Mutating a nanobody against a YkvA family protein

The starting design is a nanobody (VHH) of 124 residues, set against a YkvA family protein from Sulfurimonas sp., or possibly one domain of it. All structures and effects on binding described here come from a structure prediction model, and none from the laboratory. Numbering runs sequentially along each chain and follows no antibody scheme.

Target sequence: MSTNPPNVEKISELSHTYNAQQTAAAMPSYQKKSWFSDFKLLYEMISEKKFQLQSTTMLSVGGALAYVVLPTDVVPDFIPLMGWVDDALVLKIVMDSAKGEINRFRQFKVNGIL

Starting nanobody sequence: QVQLQESGGGLVQAGGSLKLSCTASGLTSKIVAMGWFRQIARKKREFVASIITVDDYTNYLDSVKGRFIISRDDAKNTLYLQMNSLKPEDTAVYYCAAVTIVDFFSRGGQFAYWGQGTQVTVSS

Computed backbone of the complex, before any changes:
């Protein structure tokens, strides 16, 4: 009889599984998704060497991108939140939580530093 | 760090109602989900209801759907559970749970913070 969630779940960190090469390779498959522009924006932001992010934003953006790219078999079935949260909602969570830094990044792009 | 405090439990007759509250304090990052779990004596803790703060997206245990309503007050960092049409089978210790943006992505979506629980007893 299980009395607690397995300790393995406590060490599973989506933010640490982010891989820029894997994310870039997967991106073409998402071009028709309604959330693609948000996904692409987050990828550009976390990848821009000349743009400094707060560590909490870097962790959450990396985690969200990893969530979208990871196969469904790495999301534990017994954790209700991740089983009920689709890719669109995950991206929306991060877009909302980090909107100050995202707006600053949009300004960074507009100001012609690209 | 994040601390959760439940209140509103008590003794109620079958068919009655209670409203549970849970207040979060010690916040260092944004809460992205909160939920209620319950534990009947010597059994596993079971999911009751959850809410995702971005869109107030809710999920319920099937046996409570239509009777229990989860809601929140973002300004007060307070979660509520309105429990209607209570049955003796709803008797349990009810726990509040929460997860922050950082822990949500670091812990695979697991609830990271838990309250100490509030007893709900439904008499026949």
């Amino acid at each position: 009889m299980s009395t607690n969630p397995p300790n393995v779940e406590k060490i599973s960190e989506l933010s640490h599984t982010y891989n820029a090469q894997q994310t870039a390779a997967a991106m073409p498959s998402y071009q028709k998704k309604s959330w693609f522009s948000d996904f692409k924006l987050l990828y550009e932001m976390i990848s821009e060497k000349k743009f400094q992010l707060q560590s909490t934003t870097m962790l959450s953006v990396g985690g969200a991108l990893a969530y979208v790219v990871l196969p469904t078999d790495v999301v534990p079935d017994f954790i209700p939140l991740m089983g009920w949260v689709d890719d669109a909602l995950v991206l929306k969570i991060v877009m909302d939580s980090a909107k100050g830094e995202i707006n600053r990044f949009r300004q960074f792009k507009v100001n012609g530093i690209l | 760090q994040v601390q959760l405090q439940e209140s509103g439990g008590g003794l109620v007759q079958a068919g009655g109602s209670l409203k549970l509250s849970c207040t979060a304090s010690g916040l260092t990052s944004k809460i992205v989900a909160m939920g209620w779990f319950r534990q009947i004596a010597r059994k596993k803790r079971e999911f009751v209801a959850s809410i995702i703060t971005v869109d107030d997206y809710t999920n319920y245990l099937d046996s409570v759907k239509g009777r229990f309503i989860i809601s929140r007050d973002d300004a007060k960092n307070t979660l509520y559970l309105q429990m209607n049409s209570l049955k003796p089978e709803d008797t349990a210790v009810y726990y509040c749970a929460a997860v922050t943006i950082v822990d949500f992505f670091s812990r695979g979506g697991q609830f990271a913070y838990w309250g100490q629980g509030t007893q709900v007893t439904v008499s026949s």

The nanobody sits across a largely hydrophobic surface made of helices and a loop. In its CDR3, Phe105 lies among the target's helical residues Ser60, Gly63, Ala64, Val90 and Val94, with Ile101 against target Ser60 and Ser97 and Val102 against target Thr56. Leu81, in the target loop, is surrounded by the nanobody's Ala33, Ile52, Phe104 and Phe111. Val32 of CDR1 and Val54 of CDR2 cover target Ile93, while Lys30 and Asp55 form salt bridges to target Asp96 and Lys92, respectively. Each new design is made from, and compared with, the best so far, called the incumbent.

The first design, F105Y+G108H+F111L, is predicted to be strongly damaging. The model cannot place it reliably, so only the old contacts offer clues. All three mutations are in CDR3. Tyrosine brings a hydroxyl into the mostly nonpolar site of Phe105, histidine adds bulk where Gly108 grazed target Ser12 and Met82, and leucine replaces a ring that lay on target Leu81. Their effects cannot be separated.

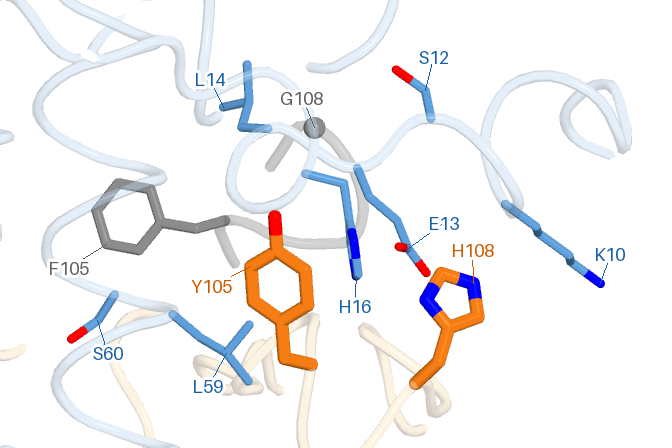
F105Y+G108H laid onto the starting pose near target Ser12, Leu14, Leu59 and Ser60, with old side chains gray, new ones orange and target residues blue. Throughout, dashed lines are the polar contacts of just the one model drawn; the text follows the consensus of the predictions, so the two can differ.

For A33L+I52V+I101V+S106P the prediction is a large loss, again without a dependable pose. Ala33 lay directly against target Leu81, where leucine may not fit. The valines shorten side chains that reached target Leu81, Leu89 and Ile93 (from position 52) and Ser60 and Ser97 (from 101), and proline restricts the CDR3 backbone.

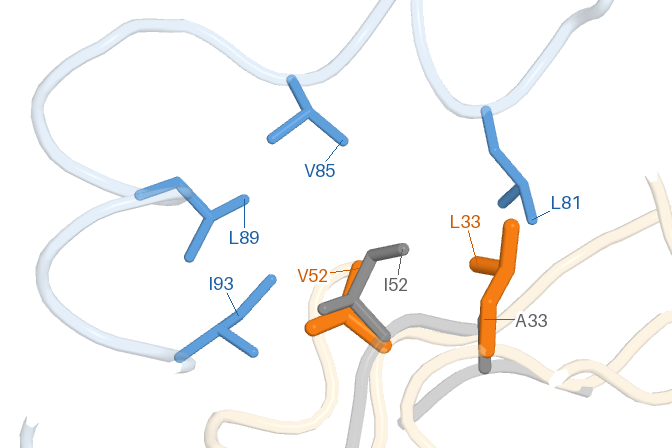
I52V+A33L superimposed on the starting pose, with target Leu81, Val85, Leu89 and Ile93.

D55K+F111Y is predicted to be damaging, and its placement is uncertain. Lysine at 55 exchanges the salt bridge with target Lys92 for a possible repulsion, while tyrosine adds a polar group to the ring beside target Leu81. Either could contribute.

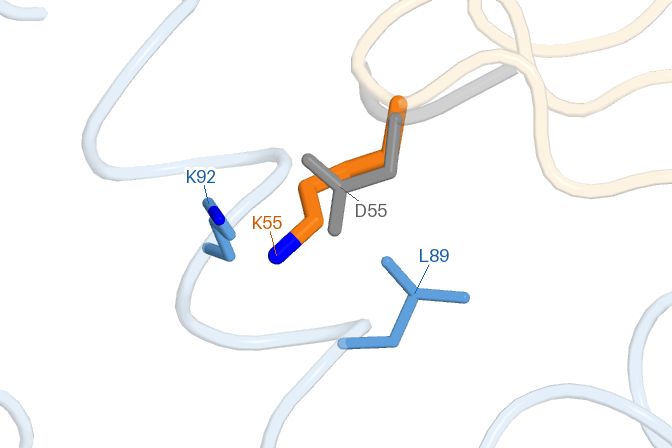
D55K overlaid on the starting pose beside target Leu89 and Lys92.

The combination Y57R+V102I+F111L is predicted to be advantageous. Ile102 keeps the contact with target Thr56, but Leu111 leaves Leu81 and only brushes target Val8. Arg57 gives up the tyrosine's contact with target Leu89 and puts a positive charge near Lys92. These local changes do not explain the gain, which may come from an accompanying shift in pose. Nanobody Phe37 now meets target Leu81, Ser50 hydrogen-bonds to that residue's backbone, and Ile52 reaches target Met82, although other contacts, including that of Asn59 with target Trp84, are lost. This design becomes the incumbent.

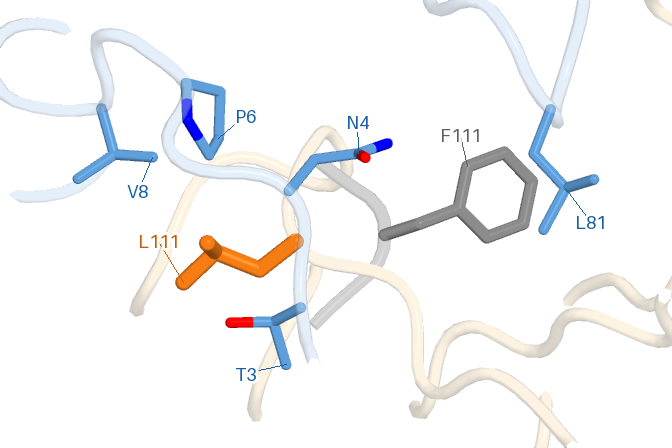
F111L with target Pro6, Val8 and Leu81.

With V99M+F104L+S106A+L111V, the predicted effect is highly advantageous. The long, flexible Met99 extends from target Leu81 to Ile79 and Met82. Leu104 holds Met82 and exchanges Ile79 for Ile93, Val111 recovers the contact with Leu81, and Ala106 touches the target only lightly. Hydrogen bonds also appear from nanobody Asn59 to the backbone of target Met82, and between the backbones of nanobody Phe105 and target Leu14. A closer fit of CDR3 around the hydrophobic loop is a reasonable inference. All four mutations pass into the new incumbent.

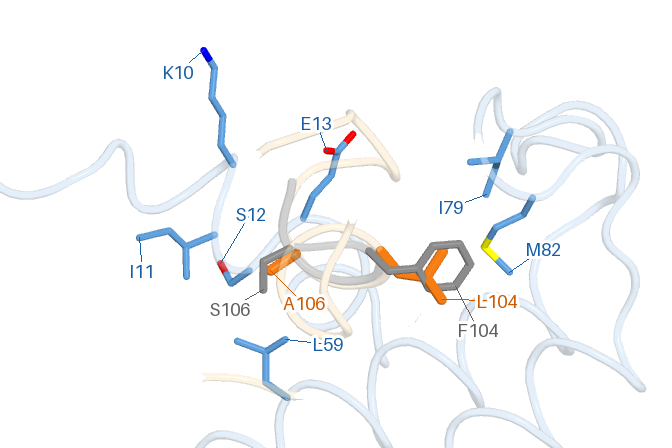
F104L+S106A with target Ser12, Glu13, Leu59, Ile79 and Met82.

M99T+I102V+L104F is predicted to do severe damage. The short Thr99 retains Leu81 but misses Ile79 and Met82 in the target loop. Val102 keeps target Thr56 but loses Leu59, which the isoleucine had come to reach, and Phe104 returns from target Ile93 to Ile79. The new hydrogen bonds of Asn59 and Phe105 disappear too. This partial reversal supports the value of Met99, Ile102 and Leu104 as a group.

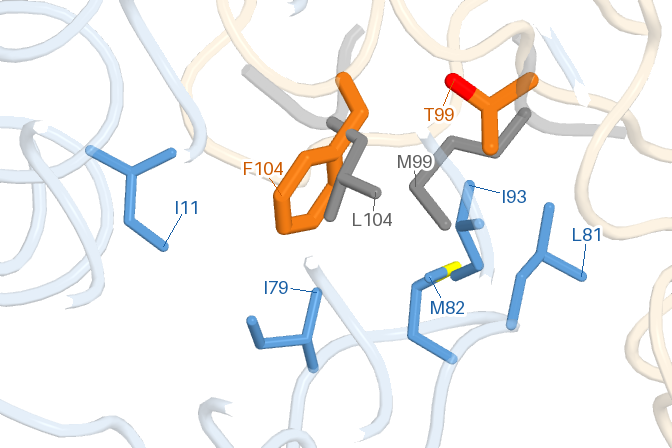
L104F+M99T with target Ile79, Leu81, Met82 and Ile93.

K30R+I52L is predicted to be advantageous. Leucine is the same size as isoleucine but branches farther from the backbone, and in CDR2 it adds target Leu89 to the existing contact with Met82. Nanobody Asp55 also settles against target Lys92. Arg30, however, loses the lysine's salt bridge to Asp96 and contact with Ser97, and merely skims target Thr56. Better packing at 52 is the likelier explanation, though neither mutation is tested alone. Both are carried forward in the new incumbent.

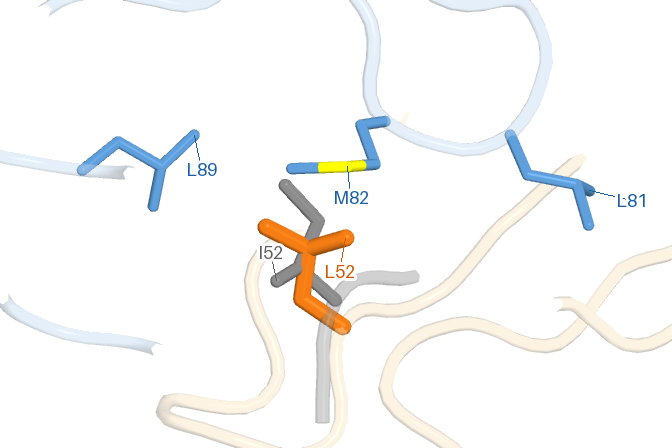
I52L with target Leu81, Met82 and Leu89.

A large penalty is predicted for V32L+G108K, which has no trustworthy pose. Leucine lengthens a side chain already resting on target Ile93. In the incumbent, Gly108 makes a backbone hydrogen bond to target Ser12, and a side chain there could crowd the target or disfavor a conformation open to glycine.

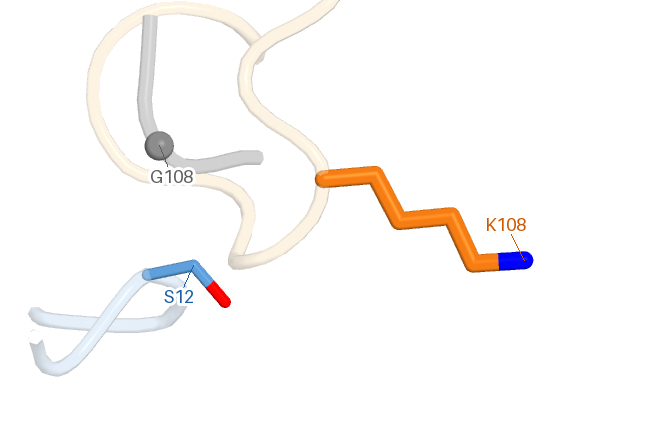
G108K laid onto the incumbent's pose next to target Ser12.

V54W+R57F+I101L+F105N is predicted to be highly damaging, and the model settles on no clear arrangement. The small, polar asparagine is unlikely to fill the space between target Ala64, Val90 and Val94 as Phe105 does. Tryptophan needs much more room than Val54 against target Lys92, Ile93 and Asp96. The design also reshapes the contact of 101 with target Ser60 and removes the charge at 57, which brings no evident rescue.

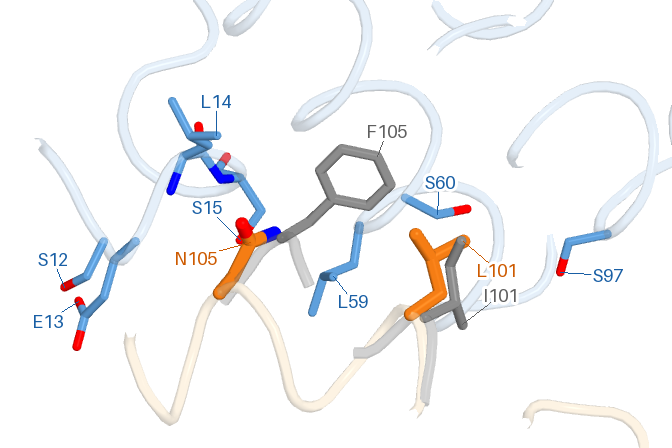
F105N+I101L superimposed on the incumbent near target Leu14, Ser15, Ser60 and Ser97.

The prediction for V32R+N59Y+G109N is heavy damage, with the pose left unresolved. Arginine brings a long, charged side chain to the nonpolar target Ile93. Tyrosine removes the amide of Asn59, which probably supplied the hydrogen bond to the backbone of target Met82, and asparagine replaces a flexible glycine at the edge of target Ile79 and Pro80.

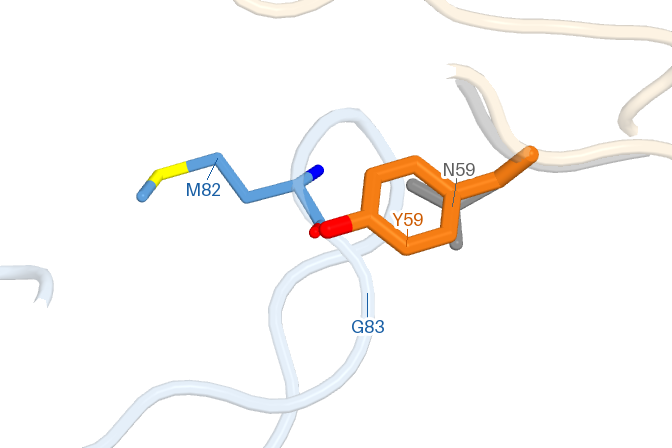
N59Y overlaid on the incumbent's pose beside target Met82 and Gly83.

V32D+A33Y+L52I+R57F is predicted to be strongly damaging. Here the nanobody does find a pose, but a shifted one. Asp32 puts a charge against target Ile93, Tyr33 meets Val85 instead of Leu81, Ile52 trades Met82 for Ile93, and Phe57 lies on Leu89. Nanobody Arg30 gains a salt bridge to target Asp96, and Phe37 and Phe47 reach target Trp84, but Ser50 loses its hydrogen bond and packing with Leu81. The new contacts apparently fail to repay the weakened hold on Leu81 and Met82.

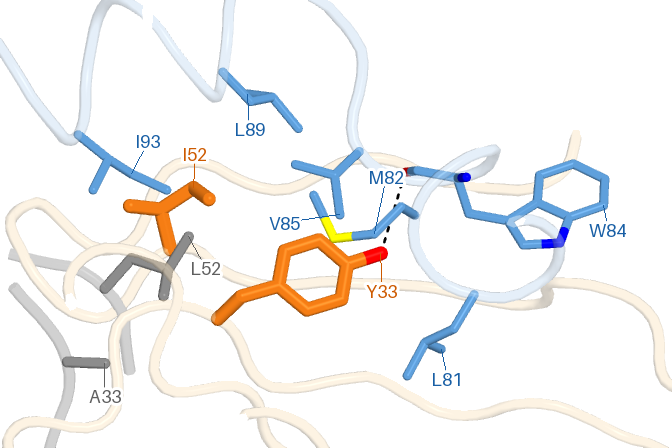
L52I+A33Y with target Leu81, Met82, Trp84, Val85, Leu89 and Ile93.

The pair R30S+F105Q incurs a large predicted loss and cannot be placed with confidence. Because Arg30 had little contact with the target, suspicion falls on glutamine, which substitutes a polar amide for the ring of Phe105. That residue both fills the helical site and bonds through its backbone to target Leu14 and Ser15.

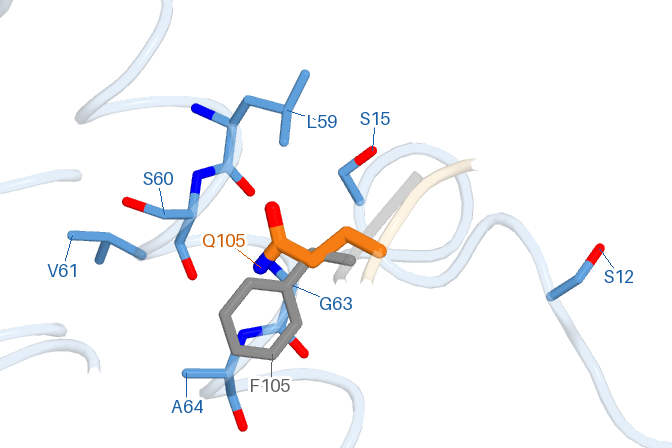
F105Q laid onto the incumbent's pose among target Ser15, Leu59, Ser60, Gly63 and Ala64.

V32L+M34S+M99V+L104F is predicted to be severely damaging. Leu32 adds target Met82 to its contact with Ile93, and position 34 stays marginal. In CDR3, however, Val99 falls short of target Ile79 and Met82, and Phe104 abandons Met82 and Ile93 for Ile79. Nanobody Ile101 loses target Ser60, and Phe105 loses its bond to Ser15. A looser CDR3 seems to outweigh a regained salt bridge from Arg30 to target Asp96 and the separation of Arg57 from target Lys92.

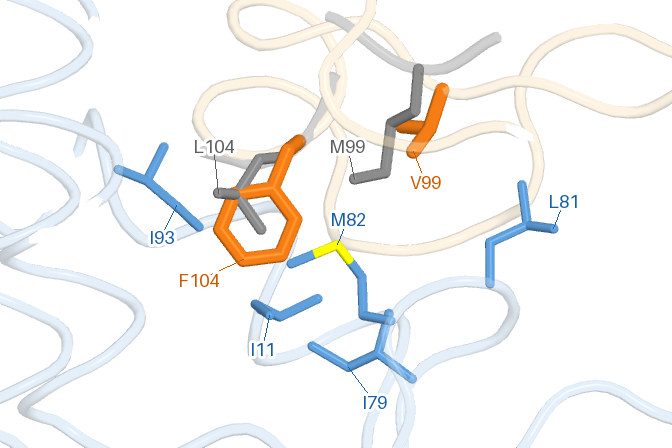
L104F+M99V with target Ile11, Ile79, Leu81, Met82 and Ile93.

For L52G+R57F+L104F+A106L, the model predicts great damage and offers no reliable complex. Glycine removes the side chain that bridged target Met82 and Leu89, while leucine may be too large where Ala106 now rests on target Leu59. Phe57 and Phe104 have each appeared in earlier losses, but always alongside other mutations.

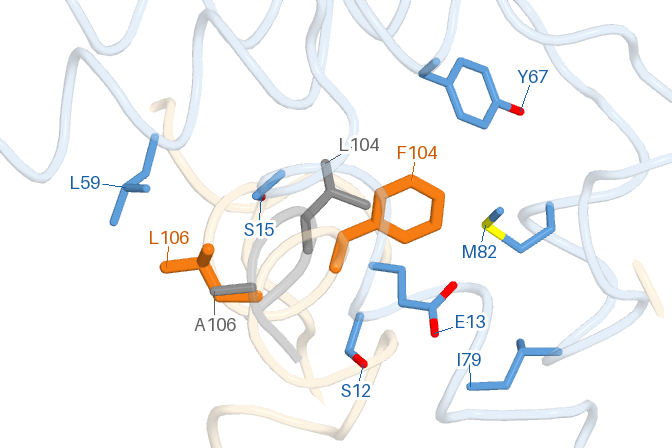
L104F+A106L with target Ser12, Ser15, Leu59, Ile79 and Met82.

V54T+G108S is predicted to be highly damaging, with no convincing pose. Both changes are chemically modest. Threonine keeps the shape of valine but swaps a methyl for a hydroxyl near target Ile93, and serine restricts the glycine backbone that bonds to target Ser12. At least one of these positions appears to be very sensitive.

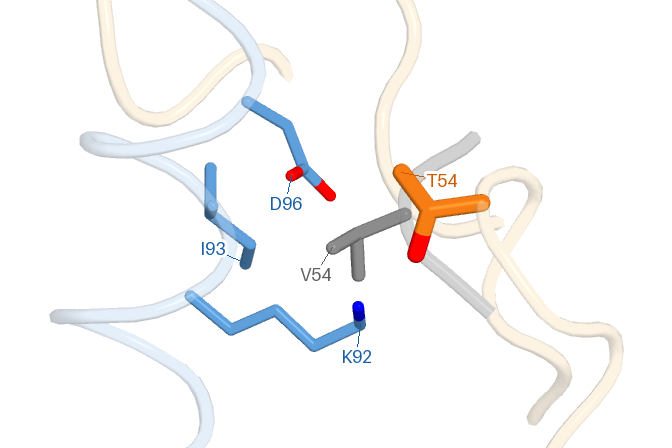
V54T with target Lys92, Ile93 and Asp96.

Rewriting CDR1 with R30H+V32F+A33E+M34I is predicted to be strongly damaging, and leaves the binding mode undefined. Positions 30 and 34 had only glancing contacts, so the other two are more plausible causes. Glutamate brings charge and bulk to target Leu81, and phenylalanine puts a large ring where valine fitted against target Ile93.

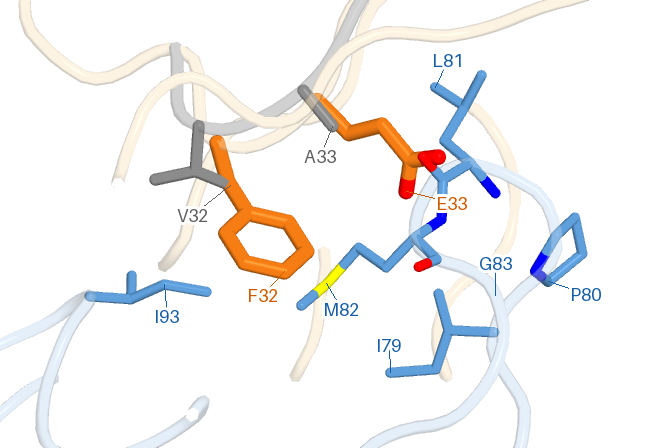
A33E+V32F superimposed on the incumbent near target Pro80, Leu81, Met82 and Ile93.

Severe damage is the prediction for V32D+A98M+I101T+I102S, whose position on the target is unclear. Three hydrophobic side chains, which met target Ile93, Ser60 and Thr56, become charged or polar, probably giving up useful burial. Methionine also enlarges position 98, which lay just within reach of target Leu81.

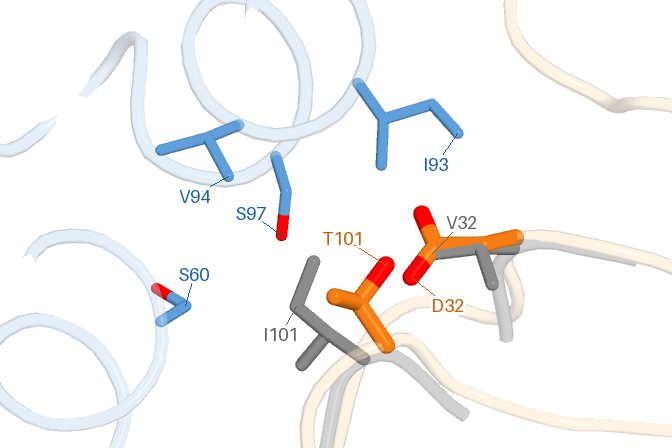
I101T+V32D overlaid on the incumbent's pose with target Ser60, Ile93, Val94 and Ser97.

V32W+M34V+F105R is predicted to be very damaging, and no firm pose emerges. Arginine would carry a charge into the site lined by target Ala64, Val90 and Val94, with no obvious partner to offset it. Tryptophan may crowd target Ile93, whereas Val34 alters only a slight contact with Leu81.

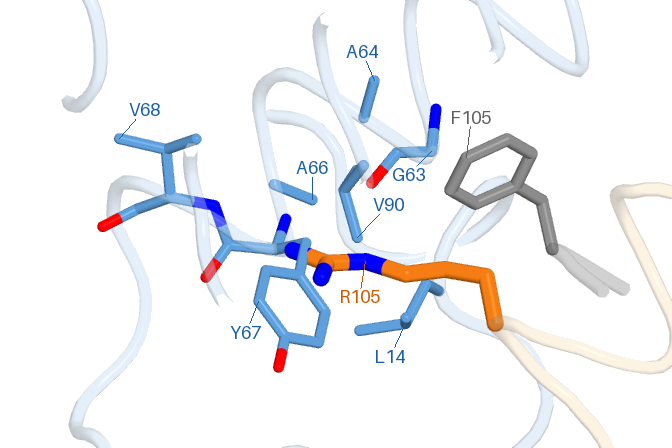
F105R laid onto the incumbent's pose among target Leu14, Gly63, Ala64, Tyr67 and Val90.

L52F+I101L+R107N carries a large predicted penalty. Phe52 touches more of the target than leucine did, adding Val85 and Ile93, and Leu101 keeps Ser60. Yet the pose shifts. Nanobody Ala33 moves from target Leu81 to Met82, which Phe37 and Phe47 also meet, and Ser50 lets go of Leu81. Asn107 lacks the arginine's backbone bond to target Ser12 and only grazes Lys10. The larger ring may push the target loop out of register, a reminder that a residue can gain contacts while the design as a whole suffers.

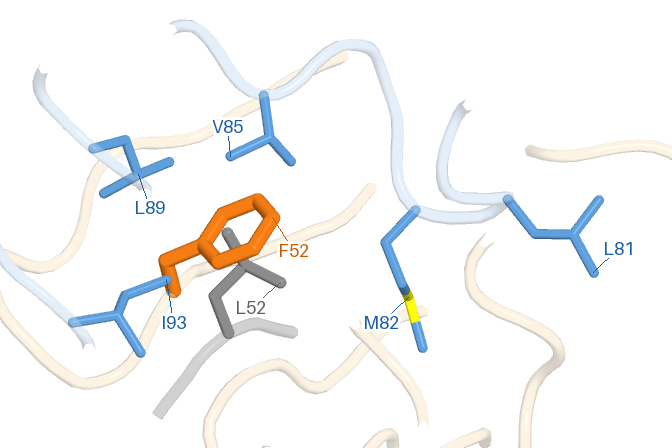
L52F with target Leu81, Met82, Val85, Leu89 and Ile93.

The best design overall is therefore the incumbent formed by K30R+I52L. Relative to the start it carries K30R+I52L+Y57R+V99M+V102I+F104L+S106A+F111V. Its interface is modelled with confidence, and it is predicted to bind far better than the starting nanobody.

Final nanobody sequence: QVQLQESGGGLVQAGGSLKLSCTASGLTSRIVAMGWFRQIARKKREFVASILTVDDRTNYLDSVKGRFIISRDDAKNTLYLQMNSLKPEDTAVYYCAAMTIIDLFARGGQVAYWGQGTQVTVSS

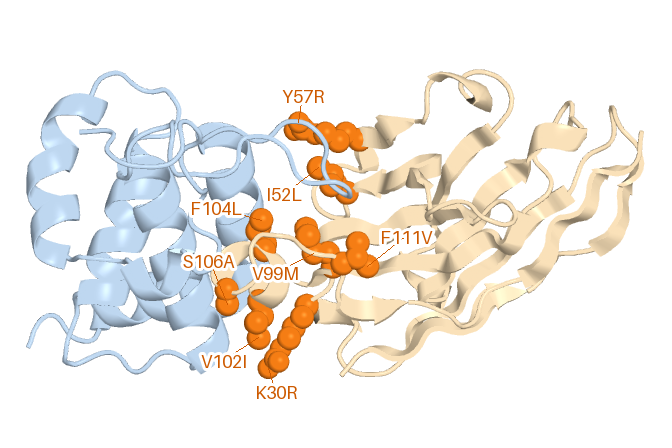
The whole final complex, with the target pale blue, the nanobody pale orange and the side chains that differ from the start shown as orange spheres.

For this target, the predictions favor a close hydrophobic fit around the loop at Ile79, Leu81 and Met82 and against the neighboring helices. Since mutations always come in groups, each single preference is an inference. On the nanobody, position 105 favors phenylalanine, and every design with a more polar or charged replacement fares much worse. The target loop is best held by a long methionine at 99, leucines at 52 and 104, a small alanine at 33, Phe37 and Val111, with Ser50 and Asn59 hydrogen-bonding to its backbone. Compact valines at 32 and 54 suit target Ile93, and isoleucines at 101 and 102 suit target Ser60 and Thr56. Backbone bonds from nanobody residues 105, 107 and 108 reach target Ser12, Leu14 and Ser15, with glycine preferred at 108.

The predictions disfavor added bulk or charge at nanobody positions 32 and 33, shorter side chains at 99, an aromatic ring at 52 or 104, and shifts that pull Ser50 away from target Leu81. Charge pairing appears secondary. Asp55 keeps its salt bridge to target Lys92, but the best design lacks the bridge to Asp96 and accommodates Arg57 near Lys92, so the predictions give little reason to improve a peripheral charge at the expense of the hydrophobic fit.